# Designing a minibinder for an aromatic patch ringed by charge on a bacterial acetyltransferase

This site poses a mixed chemical problem. Its middle is greasy and aromatic, which calls for snug apolar side chains, but lysines line one side and acidic residues another, so a binder must also place charge with care. The target is a GCN5-related N-acetyltransferase from bacteria, a member of a family that transfers acetyl groups from acetyl-CoA. The binder is a 66-residue helical minibinder.

Structures and outcomes alike are computed by a model; nothing here has been measured at the bench.

Target sequence: MKDVVLRRAEERDIPEIYEHLHRDYVKKYFTENEKREWENHKKWYKFLINSPYFLLYILEDSRGQFLGQLKFELDGETAILSIYLSKSIRGKGMGKAAILKGIKELTLYSENIEIVLAYILEENEASIKTFEKSGFIFEKEEDYHGIEHLLYVKKLKS

Starting binder sequence: LLGMTRTQLVQMILRAEDDERAAAEVHEIVKRALAEARDPEARRSFRMFVYILEDLQRFLERERRQ

Here is the predicted structure of the unmutated complex.
């Protein structure tokens, strides 16, 4: 079994999160706005970490090395899950383990959550398979953040 | 509201030149939407967003004091 550990994110994690996210998909678009993007990222993550309506976890290996992040947005009995895995560890079977461990942490945090949602881009076949293997079921196509997504749902015990 | 999710609206507020004013404006818009909504699911959703916006306003005030 791949060993992935979740811990609550803290403000000290913000630079490392930014570096990984920046490396993975903004590298070729460096602009004079880099300082503004960092400040916006820092402000957003400070809010996330300190809000009772979001749960942000750092995913680590047993040595404490950053593997990714996992976030829940809480809305009553519903939580929206998003997960980022570092590029170097993708395709190694860690996604399912991280998702299931994240849901366990969620239920310990808030016993009233009954449904977990995941919005996945249609072209992201790896994520689709990972969420399906984690017990998520396709519900419908839906606009999310201005872009059409596949909505996957996992109902927690009734 | 405006075809935007709650996360998109919060991020838009945080990127505004006057983020406290932006938060207050969106807060008033959502409070009006809550007052006018009749569908129970819509009312619950707007109410939760009002709570998130109030939390955001407290956060922005704390950030200003630093």
């Amino acid at each position: 079994m791949k060993d992935v550990v979740l811990r609550r994110a803290e403000e000290r994690d913000i630079p490392e999160i930014y570096e990984h996210l920046h490396r993975d998909y903004v590298k070729k678009y460096f602009t004079e706005n880099e300082k503004r993007e960092w400040e916006n990222h820092k402000k957003w993550y400070k809010f996330l970490i300190n809000s009772p309506y979001f749960l942000l976890y750092i995913l680590e290996d047993s040595r404490g090395q950053f593997l990714g992040q996992l976030k829940f947005e809480l809305d009553g009995e519903t939580a929206i899950l998003s997960i980022y895995l570092s590029k170097s560890i993708r395709g190694k079977g860690m996604g399912k383990a991280a998702i299931l461990k994240g849901i366990k942490e969620l239920t310990l945090y808030s016993e009233n959550i009954e449904i977990v949602l995941a919005y996945i881009l249609e072209e992201n076949e790896a994520s689709i398979k990972t969420f399906e293997k984690s017990g998520f079921i396709f519900e419908k196509e839906e606009d999310y953040h201005g872009i059409e997504h596949l909505l996957y749902v996992k109902k927690l015990k009734s | 509201l405006l075809g935007m999710t709650r996360t998109q609206l919060v991020q838009m507020i945080l990127r505004a030149e006057d983020d406290e004013r932006a938060a207050a404006e969106v807060h008033e818009i959502v409070k009006r939407a809550l007052a006018e909504a009749r569908d129970p699911e819509a009312r619950r959703s707007f109410r939760m967003f009002v709570y998130i916006l109030e939390d955001l306003q407290r956060f922005l005030e704390r950030e200003r004091r630093q």

On the target, Trp44, Phe47, Tyr53 and Phe54 form the aromatic center. Lys43 and Lys46 flank it on the helical side, while Glu73 and Asp75 supply negative charge from a strand, near His145. The starting binder meets this surface with helices 1 and 3. Val10, Ile52, Leu56 and Phe59 cover the aromatic center; Arg6 and Arg44 pair with the acids; Asp19 and Glu63 pair with the lysines. This design is the first reference, and each variant is judged against the reference of its moment.

## 1. Glutamine 8 to asparagine with phenylalanine 59 to glycine

In the reference, Gln8 on helix 1 lies against the target's His145 and hydrogen-bonds to its backbone. Phe59 on helix 3 covers Lys43, Lys46 and Phe47. One replacement shortens an amide side chain; the other removes an aromatic ring altogether.

With both in place, the binder plausibly binds the target far worse, by prediction, so the reference stays. The model finds no dependable placement for either new residue. Losing the ring's apolar surface is a likely contributor, but the pair cannot be separated.

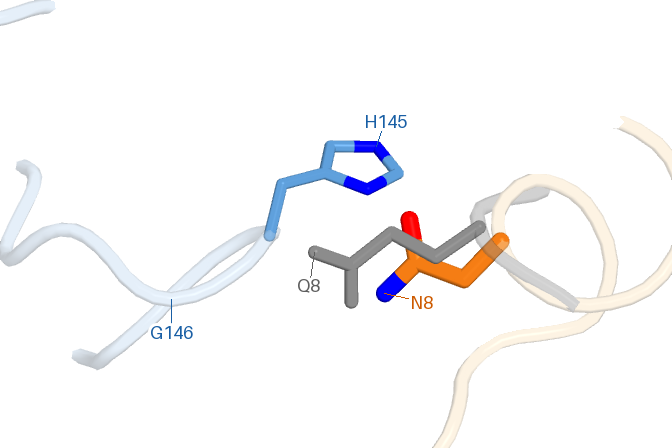
Close-up of glutamine 8 to asparagine, with the old side chain gray, the new one orange, and target residues His145 and Gly146 blue. The close-ups each come from a single predicted structure, whose polar contacts are dashed; the text goes by what most predictions agree on, which may be fewer bonds.

## 2. Aspartate 19 to lysine with arginine 44 to histidine

Asp19, on helix 2, forms a salt bridge with the target's Lys43. Arg44, on helix 3, forms one with Asp75. The first replacement reverses a charge; the second trades a long cation for a smaller ring.

This variant, set against the reference, is predicted to be an equivalent binder, and the reference is kept. Lys19 still touches Lys43, while His44 has no lasting contact. Elsewhere, the binder's Glu63 gains a salt bridge with Lys43, and Arg6 exchanges its Asp75 salt bridge for a hydrogen bond to the backbone of Leu74. Such compensation may explain the balance.

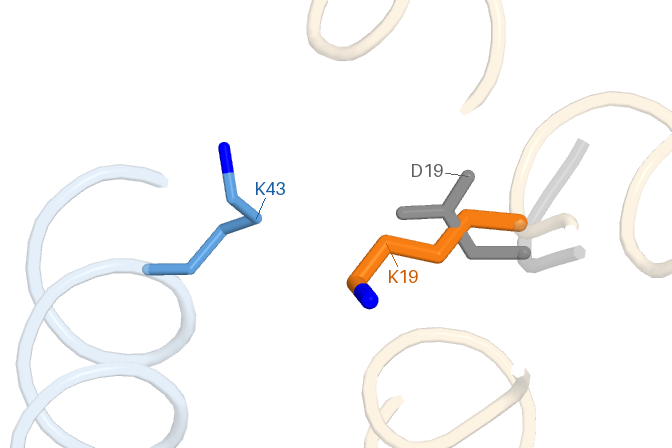
Close-up of aspartate 19 to lysine, with target residue Lys43.

## 3. Aspartate 19 to arginine with isoleucine 52 to leucine

Asp19 again starts from its salt bridge with Lys43. Ile52, on helix 3, sits against the target's Tyr53. Here a charge is reversed at the edge while one branched apolar side chain replaces another.

Our calculations indicate that the pair is neutral toward complex formation, so the reference does not change. Arg19 lies close to the like-charged Lys43, and the binder's Leu14 loses its contacts there. Leu52 touches both Phe47 and Tyr53. Similar size and greasiness probably make leucine an acceptable stand-in, though the paired edit blurs the reading.

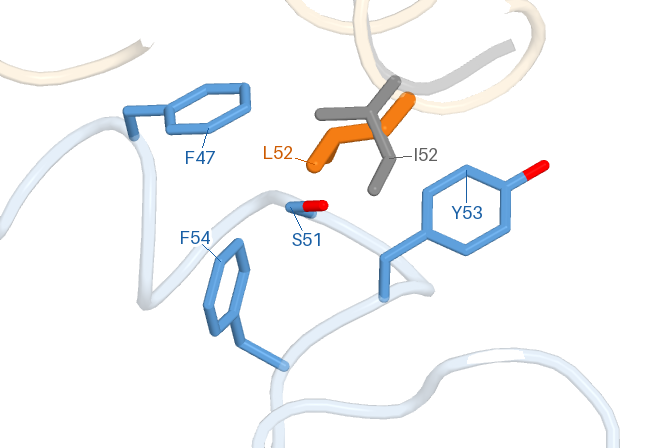
Close-up of isoleucine 52 to leucine, with target residues Phe47, Ser51, Tyr53 and Phe54.

## 4. Phenylalanine 59 to tyrosine

Phe59 rests on Lys43, Lys46 and Phe47 of the target. Tyrosine keeps the ring and adds a single hydroxyl, so this variant isolates the effect of a small polar group.

The replacement makes the binder bind the target far worse, according to the prediction, and the reference stands. Tyr59 gains a hydrogen bond to the backbone of Lys43 and still meets Lys46 and Phe47. The likely reason is that a polar group suits this largely apolar contact poorly, and the new hydrogen bond does not make up for it.

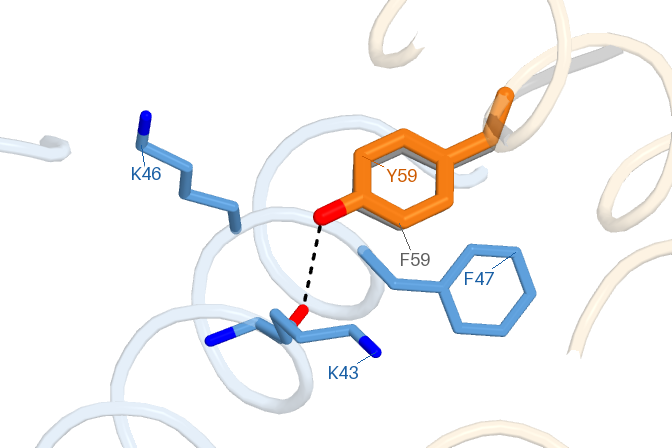
Close-up of phenylalanine 59 to tyrosine, with target residues Lys43, Lys46 and Phe47.

## 5. Arginine 44 to tyrosine

Arg44 reaches the target's Asp75 through a salt bridge. Tyrosine gives up the positive charge but can still hydrogen-bond.

Against the reference, arginine 44 to tyrosine likely loses on binding, by a large predicted margin, and is not carried forward. The model does not settle on a reliable position for Tyr44, so there are no new contacts to interpret. Loss of the charge pairing with Asp75 is one possible factor in this background.

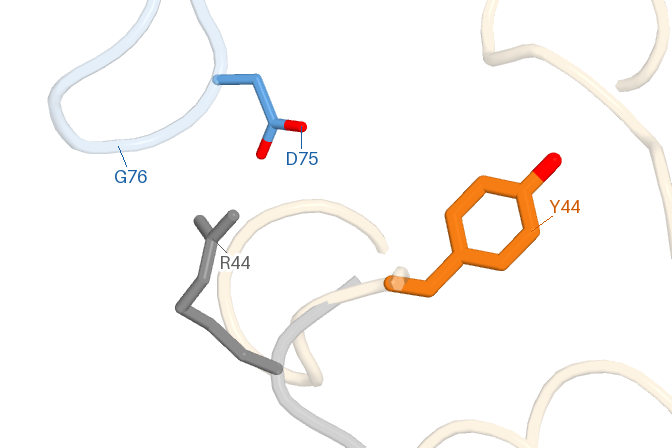
Close-up of arginine 44 to tyrosine, the variant laid onto the earlier design's pose, with target residues Asp75 and Gly76.

## 6. Aspartate 55 to asparagine with phenylalanine 59 to aspartate

Asp55, on helix 3, hydrogen-bonds to the target's Ser51 and touches Tyr53. Phe59 covers Lys43, Lys46 and Phe47. The variant neutralizes an acid at one position and introduces one at the other.

Predicted binding deteriorates sharply versus the reference, which is retained. Neither new side chain is placed with any certainty. An acid at 59 could attract the lysines, but it cannot replace the ring's apolar cover over Phe47, a plausible cost. What asparagine 55 contributes remains unknown.

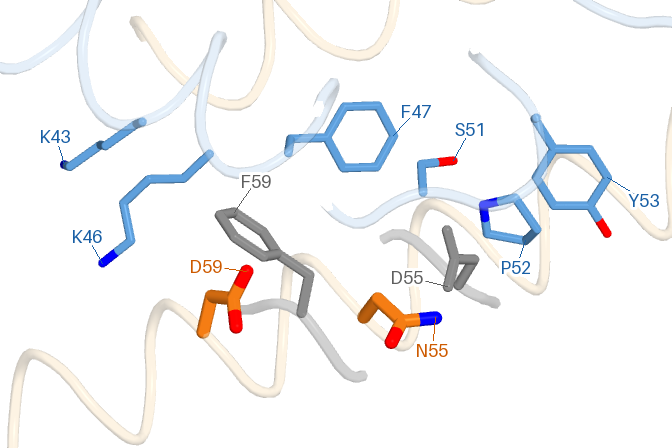
Close-up of aspartate 55 to asparagine and phenylalanine 59 to aspartate, with target residues Lys43, Lys46, Phe47, Ser51, Pro52 and Tyr53.

## 7. Aspartate 19 to proline with arginine 44 to tyrosine

Asp19 holds its salt bridge with Lys43, and Arg44 holds its own with Asp75. This variant gives up both, placing a rigid, uncharged residue at 19 and an aromatic one at 44.

With both replacements in place, the binder plausibly binds the target better, by prediction, and becomes the new reference. Pro19 makes no lasting contact. Tyr44 hydrogen-bonds to Asp75, Arg6 to the backbone of Leu74, and Ile52 now reaches Phe54. Tyrosine 44 fares badly without proline 19, so the background evidently matters, but the contacts do not show why.

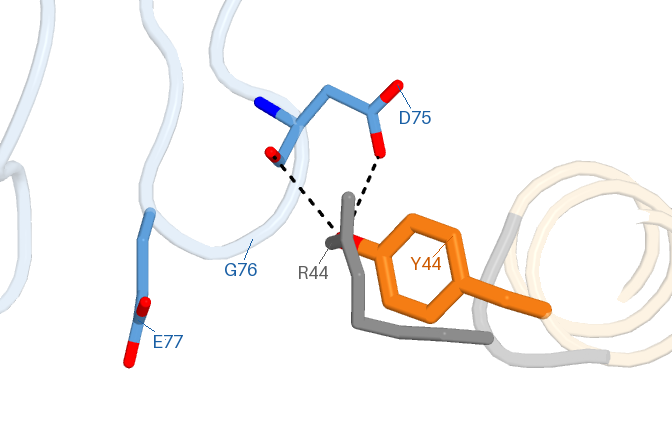
Close-up of arginine 44 to tyrosine, with target residues Asp75, Gly76 and Glu77.

## 8. Aspartate 55 to glutamate with arginine 62 to methionine

In this reference, Asp55 touches Phe47, Pro52 and Tyr53 and hydrogen-bonds to Ser51. Arg62, farther along helix 3, only grazes the target's Asn50. Glutamate keeps the charge but is longer; methionine removes one.

This variant, set against the reference, is predicted to be a far weaker binder, and it is dropped. Glu55 keeps every listed contact, including the hydrogen bond, while Met62 has none that lasts. The contacts therefore do not explain the size of the loss. The extra length at 55 may fit poorly, but methionine 62 could also contribute.

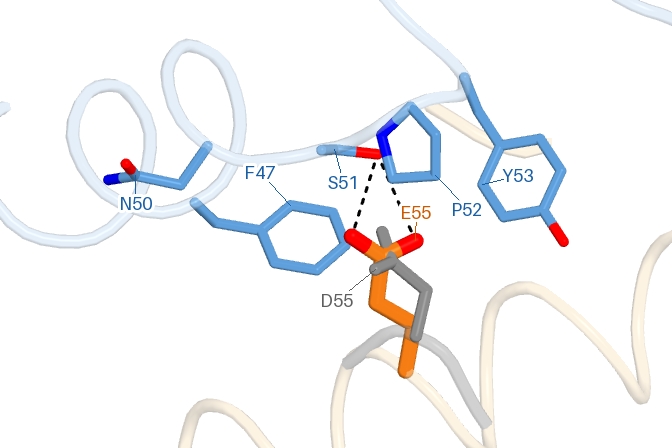
Close-up of aspartate 55 to glutamate, with target residues Phe47, Asn50, Ser51, Pro52 and Tyr53.

## 9. Threonine 5 to tyrosine with aspartate 55 to leucine

Thr5, in the loop before helix 1, touches His145 and hydrogen-bonds to it. Asp55 holds Ser51 and lies against Phe47, Pro52 and Tyr53. One replacement adds a bulky ring; the other swaps an acid for an apolar side chain.

Our calculations indicate that the pair strongly disfavors complex formation, so the reference remains. Neither residue has a trustworthy placement. Leucine cannot hydrogen-bond to Ser51 through its side chain, a likely cost, but the larger residue at 5 may share the blame.

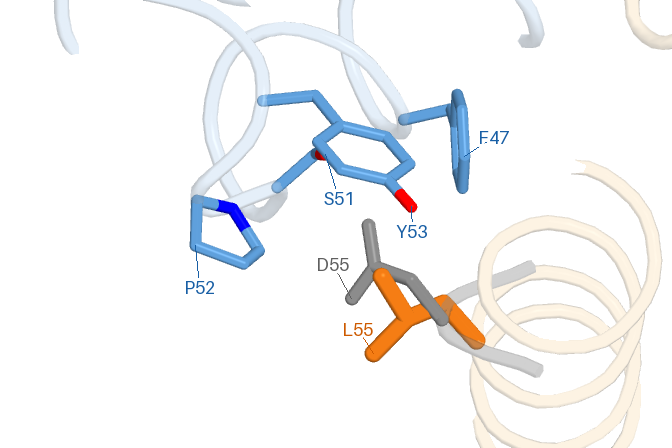
Close-up of aspartate 55 to leucine, with target residues Phe47, Ser51, Pro52 and Tyr53.

## 10. Glutamate 17 to aspartate

Glu17 lies in the loop after helix 1 and has no lasting contact with the target. Aspartate keeps the negative charge on a shorter side chain.

The replacement makes the binder bind the target no differently, by prediction, and the reference is unchanged. Asp17 also makes no lasting contact. A conservative change away from the interface would be expected to matter little.

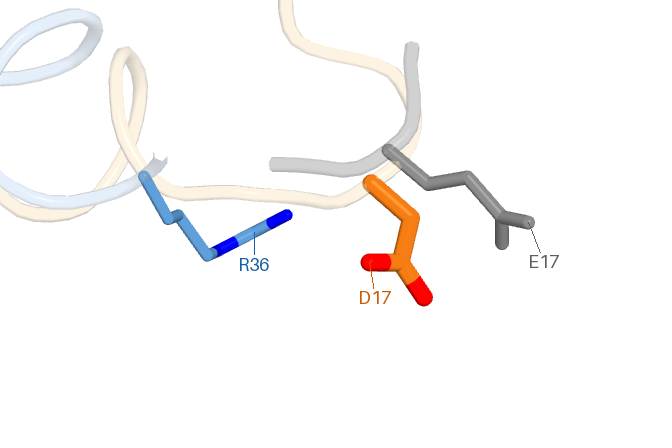
Close-up of glutamate 17 to aspartate, with target residue Arg36.

## 11. Valine 10 to phenylalanine

Val10, on helix 1, nestles against Trp44 and Phe47 in the target's aromatic center. Phenylalanine is also apolar, but much larger.

Against the reference, valine 10 to phenylalanine likely loses on binding, and the predicted drop is large; valine stays. No dependable position emerges for Phe10. The probable problem is size: a compact side chain fits here, and a full ring may need more room than the helix and target leave.

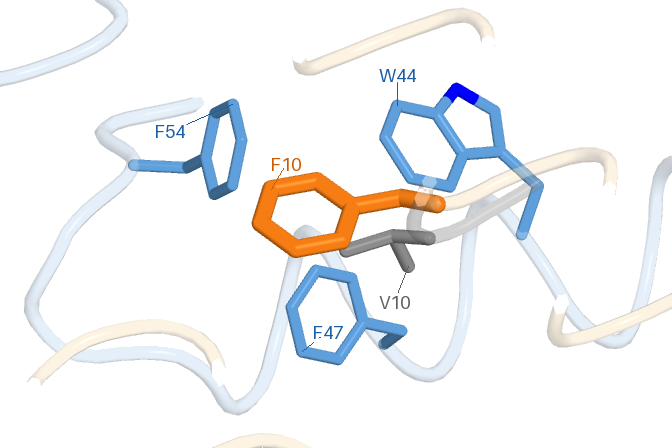
Close-up of valine 10 to phenylalanine, with target residues Trp44, Phe47 and Phe54.

## 12. Threonine 7 to glutamate with isoleucine 13 to valine

Thr7, on helix 1, touches Trp44 and hydrogen-bonds to Glu73. Ile13, on the same helix, has no lasting target contact. The variant adds a longer, charged side chain at 7 and trims an apolar one at 13.

Predicted binding improves over the reference, and the variant replaces it. Glu7 keeps Trp44 and forms a salt bridge with Lys71, although it also sits near the like-charged Glu73. Val13 still touches nothing on the target. The new charge pairing is a reasonable explanation, but an indirect effect of valine 13 cannot be excluded.

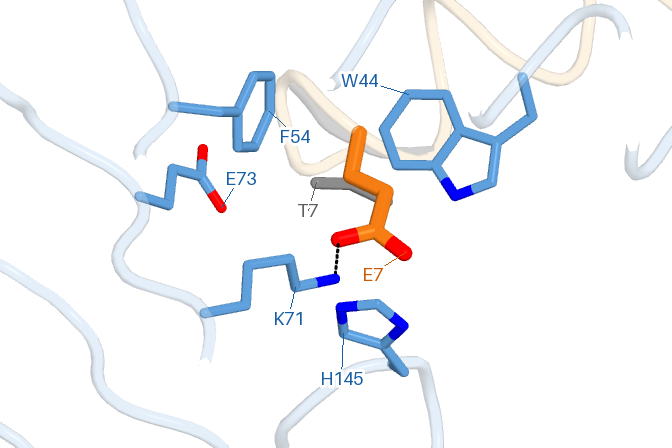
Close-up of threonine 7 to glutamate, with target residues Trp44, Phe54, Lys71, Glu73 and His145.

## 13. Glutamate 7 to tyrosine with aspartate 55 to serine

Glu7 now bridges to Lys71 while lying against Trp44, with Glu73 nearby. Asp55 keeps its hydrogen bond to Ser51 and its contacts with Phe47, Pro52 and Tyr53. Both replacements remove an acid.

With the two in place, the binder plausibly binds the target far worse, by prediction, and the reference holds. Tyr7 touches Trp44 and His145 but has no salt bridge. Ser55 retains only Tyr53. Fewer polar and charged contacts at both positions fit the decline, without dividing it between them.

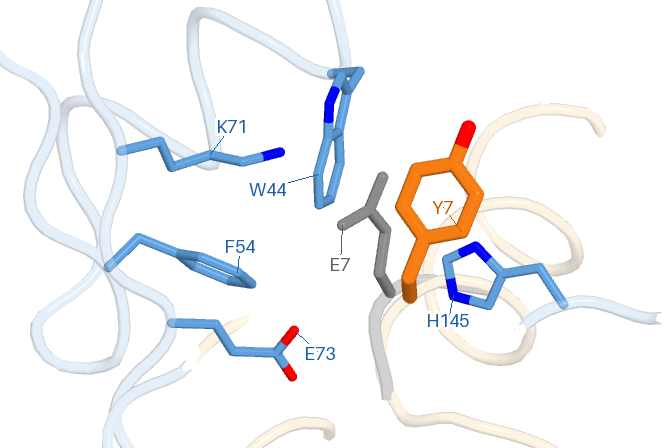
Close-up of glutamate 7 to tyrosine, with target residues Trp44, Phe54, Lys71, Glu73 and His145.

## 14. Phenylalanine 49 to lysine

Phe49 is on helix 3 but has no lasting contact with the target. Lysine replaces its aromatic ring with a flexible, positively charged chain.

This variant, set against the reference, is predicted to be a stronger binder, and it becomes the new reference. Lys49 does not touch the target either. The one listed gain is at Tyr44, which now also hydrogen-bonds to the backbone of Gly76. Any benefit must be indirect, and the contacts do not reveal how it arises.

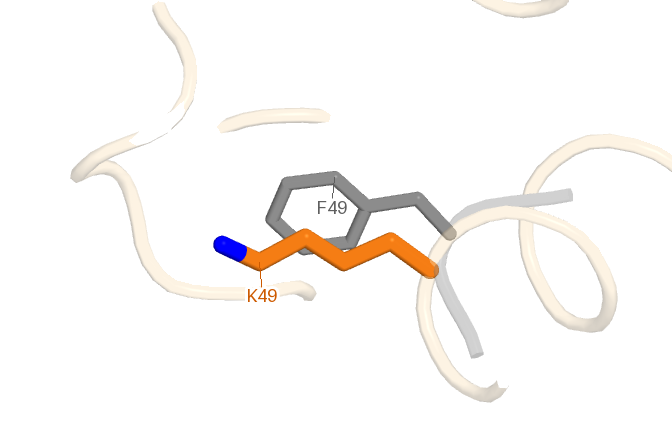
Close-up of phenylalanine 49 to lysine, with no target residue close enough to be drawn.

## 15. Glutamine 11 to leucine

Gln11, on helix 1, lies against the target's Trp44 without a listed hydrogen bond. Leucine is similar in size but lacks the amide.

Our calculations indicate that the replacement is neutral toward complex formation, so glutamine remains in the reference. Leu11 meets Trp44 just as its predecessor does. With no polar partner to lose, the exchange probably preserves what matters here, which is contact with the indole ring.

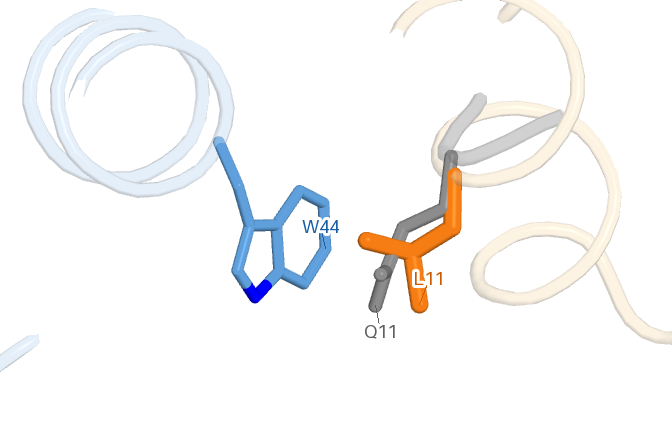
Close-up of glutamine 11 to leucine, with target residue Trp44.

## 16. Tyrosine 44 to arginine

Tyr44 hydrogen-bonds to Asp75 and to the backbone of Gly76. Arginine, the residue originally found here, brings back a positive charge in a changed background.

The replacement makes the binder bind the target no differently, by prediction, and tyrosine is kept. Arg44 forms a salt bridge with Asp75 and hydrogen-bonds to its backbone, while the binder's Met48 also comes to touch Asp75. Two ways of satisfying the same acid probably offset each other.

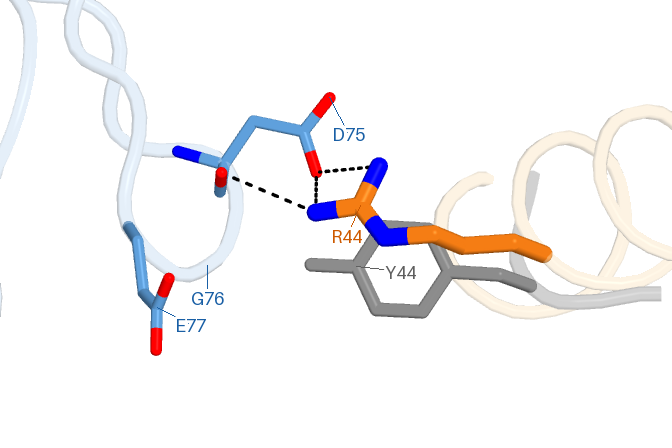
Close-up of tyrosine 44 to arginine, with target residues Asp75, Gly76 and Glu77.

## 17. Glutamate 7 to aspartate with glutamate 63 to lysine

Glu7 pairs with Lys71 and touches Trp44 and His145. Glu63, near the end of helix 3, forms a salt bridge with Lys46. One replacement shortens an acid; the other reverses a charge.

Against the reference, the pair likely loses on binding, with a large predicted deficit, and is set aside. Neither new residue is placed reliably. Lysine 63 would face a lysine instead of pairing with it, a likely penalty, and aspartate 7 may reach less far. Their shares cannot be told apart.

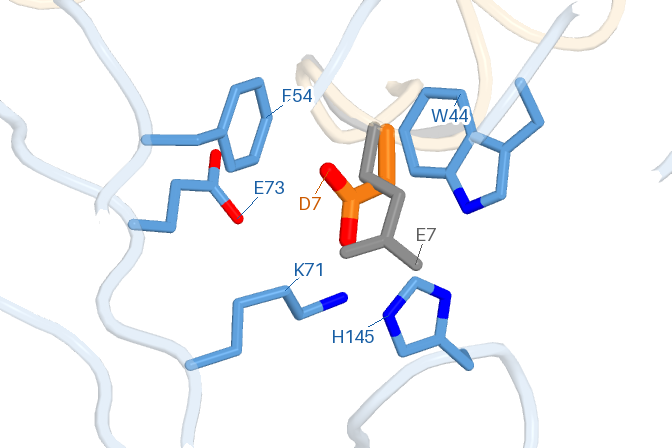
Close-up of glutamate 7 to aspartate, with target residues Trp44, Phe54, Lys71, Glu73 and His145.

## 18. Arginine 15 to asparagine

Arg15, on helix 1, rests against the target's Asn40 at the edge of the interface. Asparagine is shorter and uncharged.

Predicted binding holds steady versus the reference, and arginine is retained. Asn15 still touches Asn40, although Tyr44 loses its hydrogen bond to the backbone of Gly76. Arg15 has no acidic partner listed, so its charge is probably of little consequence here.

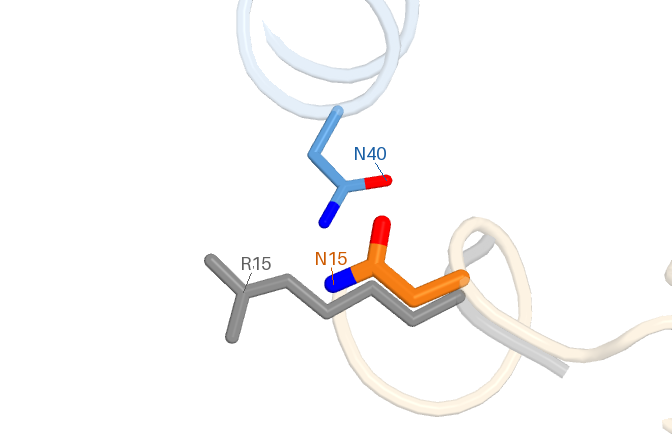
Close-up of arginine 15 to asparagine, with target residue Asn40.

## The final design

The overall best is the reference established by phenylalanine 49 to lysine. It also carries proline 19, tyrosine 44, glutamate 7 and valine 13, and is predicted to bind far better than the starting design.

Final binder sequence: LLGMTREQLVQMVLRAEDPERAAAEVHEIVKRALAEARDPEARYSFRMKVYILEDLQRFLERERRQ

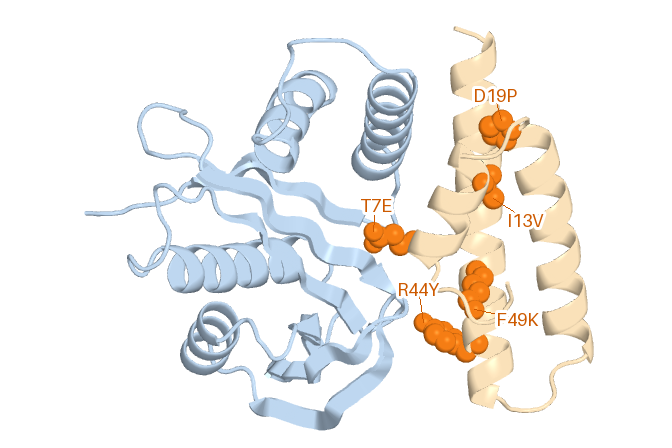
The whole final complex, with the target pale blue, the binder pale orange, and the side chains that differ from the start as orange spheres.

## What this target wants from a binder

The predictions favor an apolar core against Trp44, Phe47, Tyr53 and Phe54. Position 59 wants a plain phenylalanine: even an added hydroxyl is costly. Position 10 wants something compact, such as valine, rather than a large ring. Position 52 appears to accept isoleucine or leucine.

Around that core, charge should complement the target. Glutamate at 7 can pair with Lys71, and glutamate at 63 with Lys46; shortening the first while reversing the second is unfavorable, though the two were not tested apart. Aspartate at 55, beside Ser51, looks worth keeping, since every variant that changes it is predicted to be far worse. Each also carries a second edit, so that lesson is strong but not isolated.

Position 44 should answer Asp75, by charge or by hydrogen bond. Tyrosine and arginine are predicted to be equivalent in the later background, yet tyrosine fails in the original one, so it is best judged in context.

Positions 11, 15 and 17 tolerate the changes tried, and the salt bridge from position 19 to Lys43 seems dispensable. Position 49 is a reminder that a residue without target contacts can still shift the prediction. Above all, the predictions advise against putting polarity into the apolar core, crowding it with bulk, or setting like charges against the lysines that the binder's acids already pair with.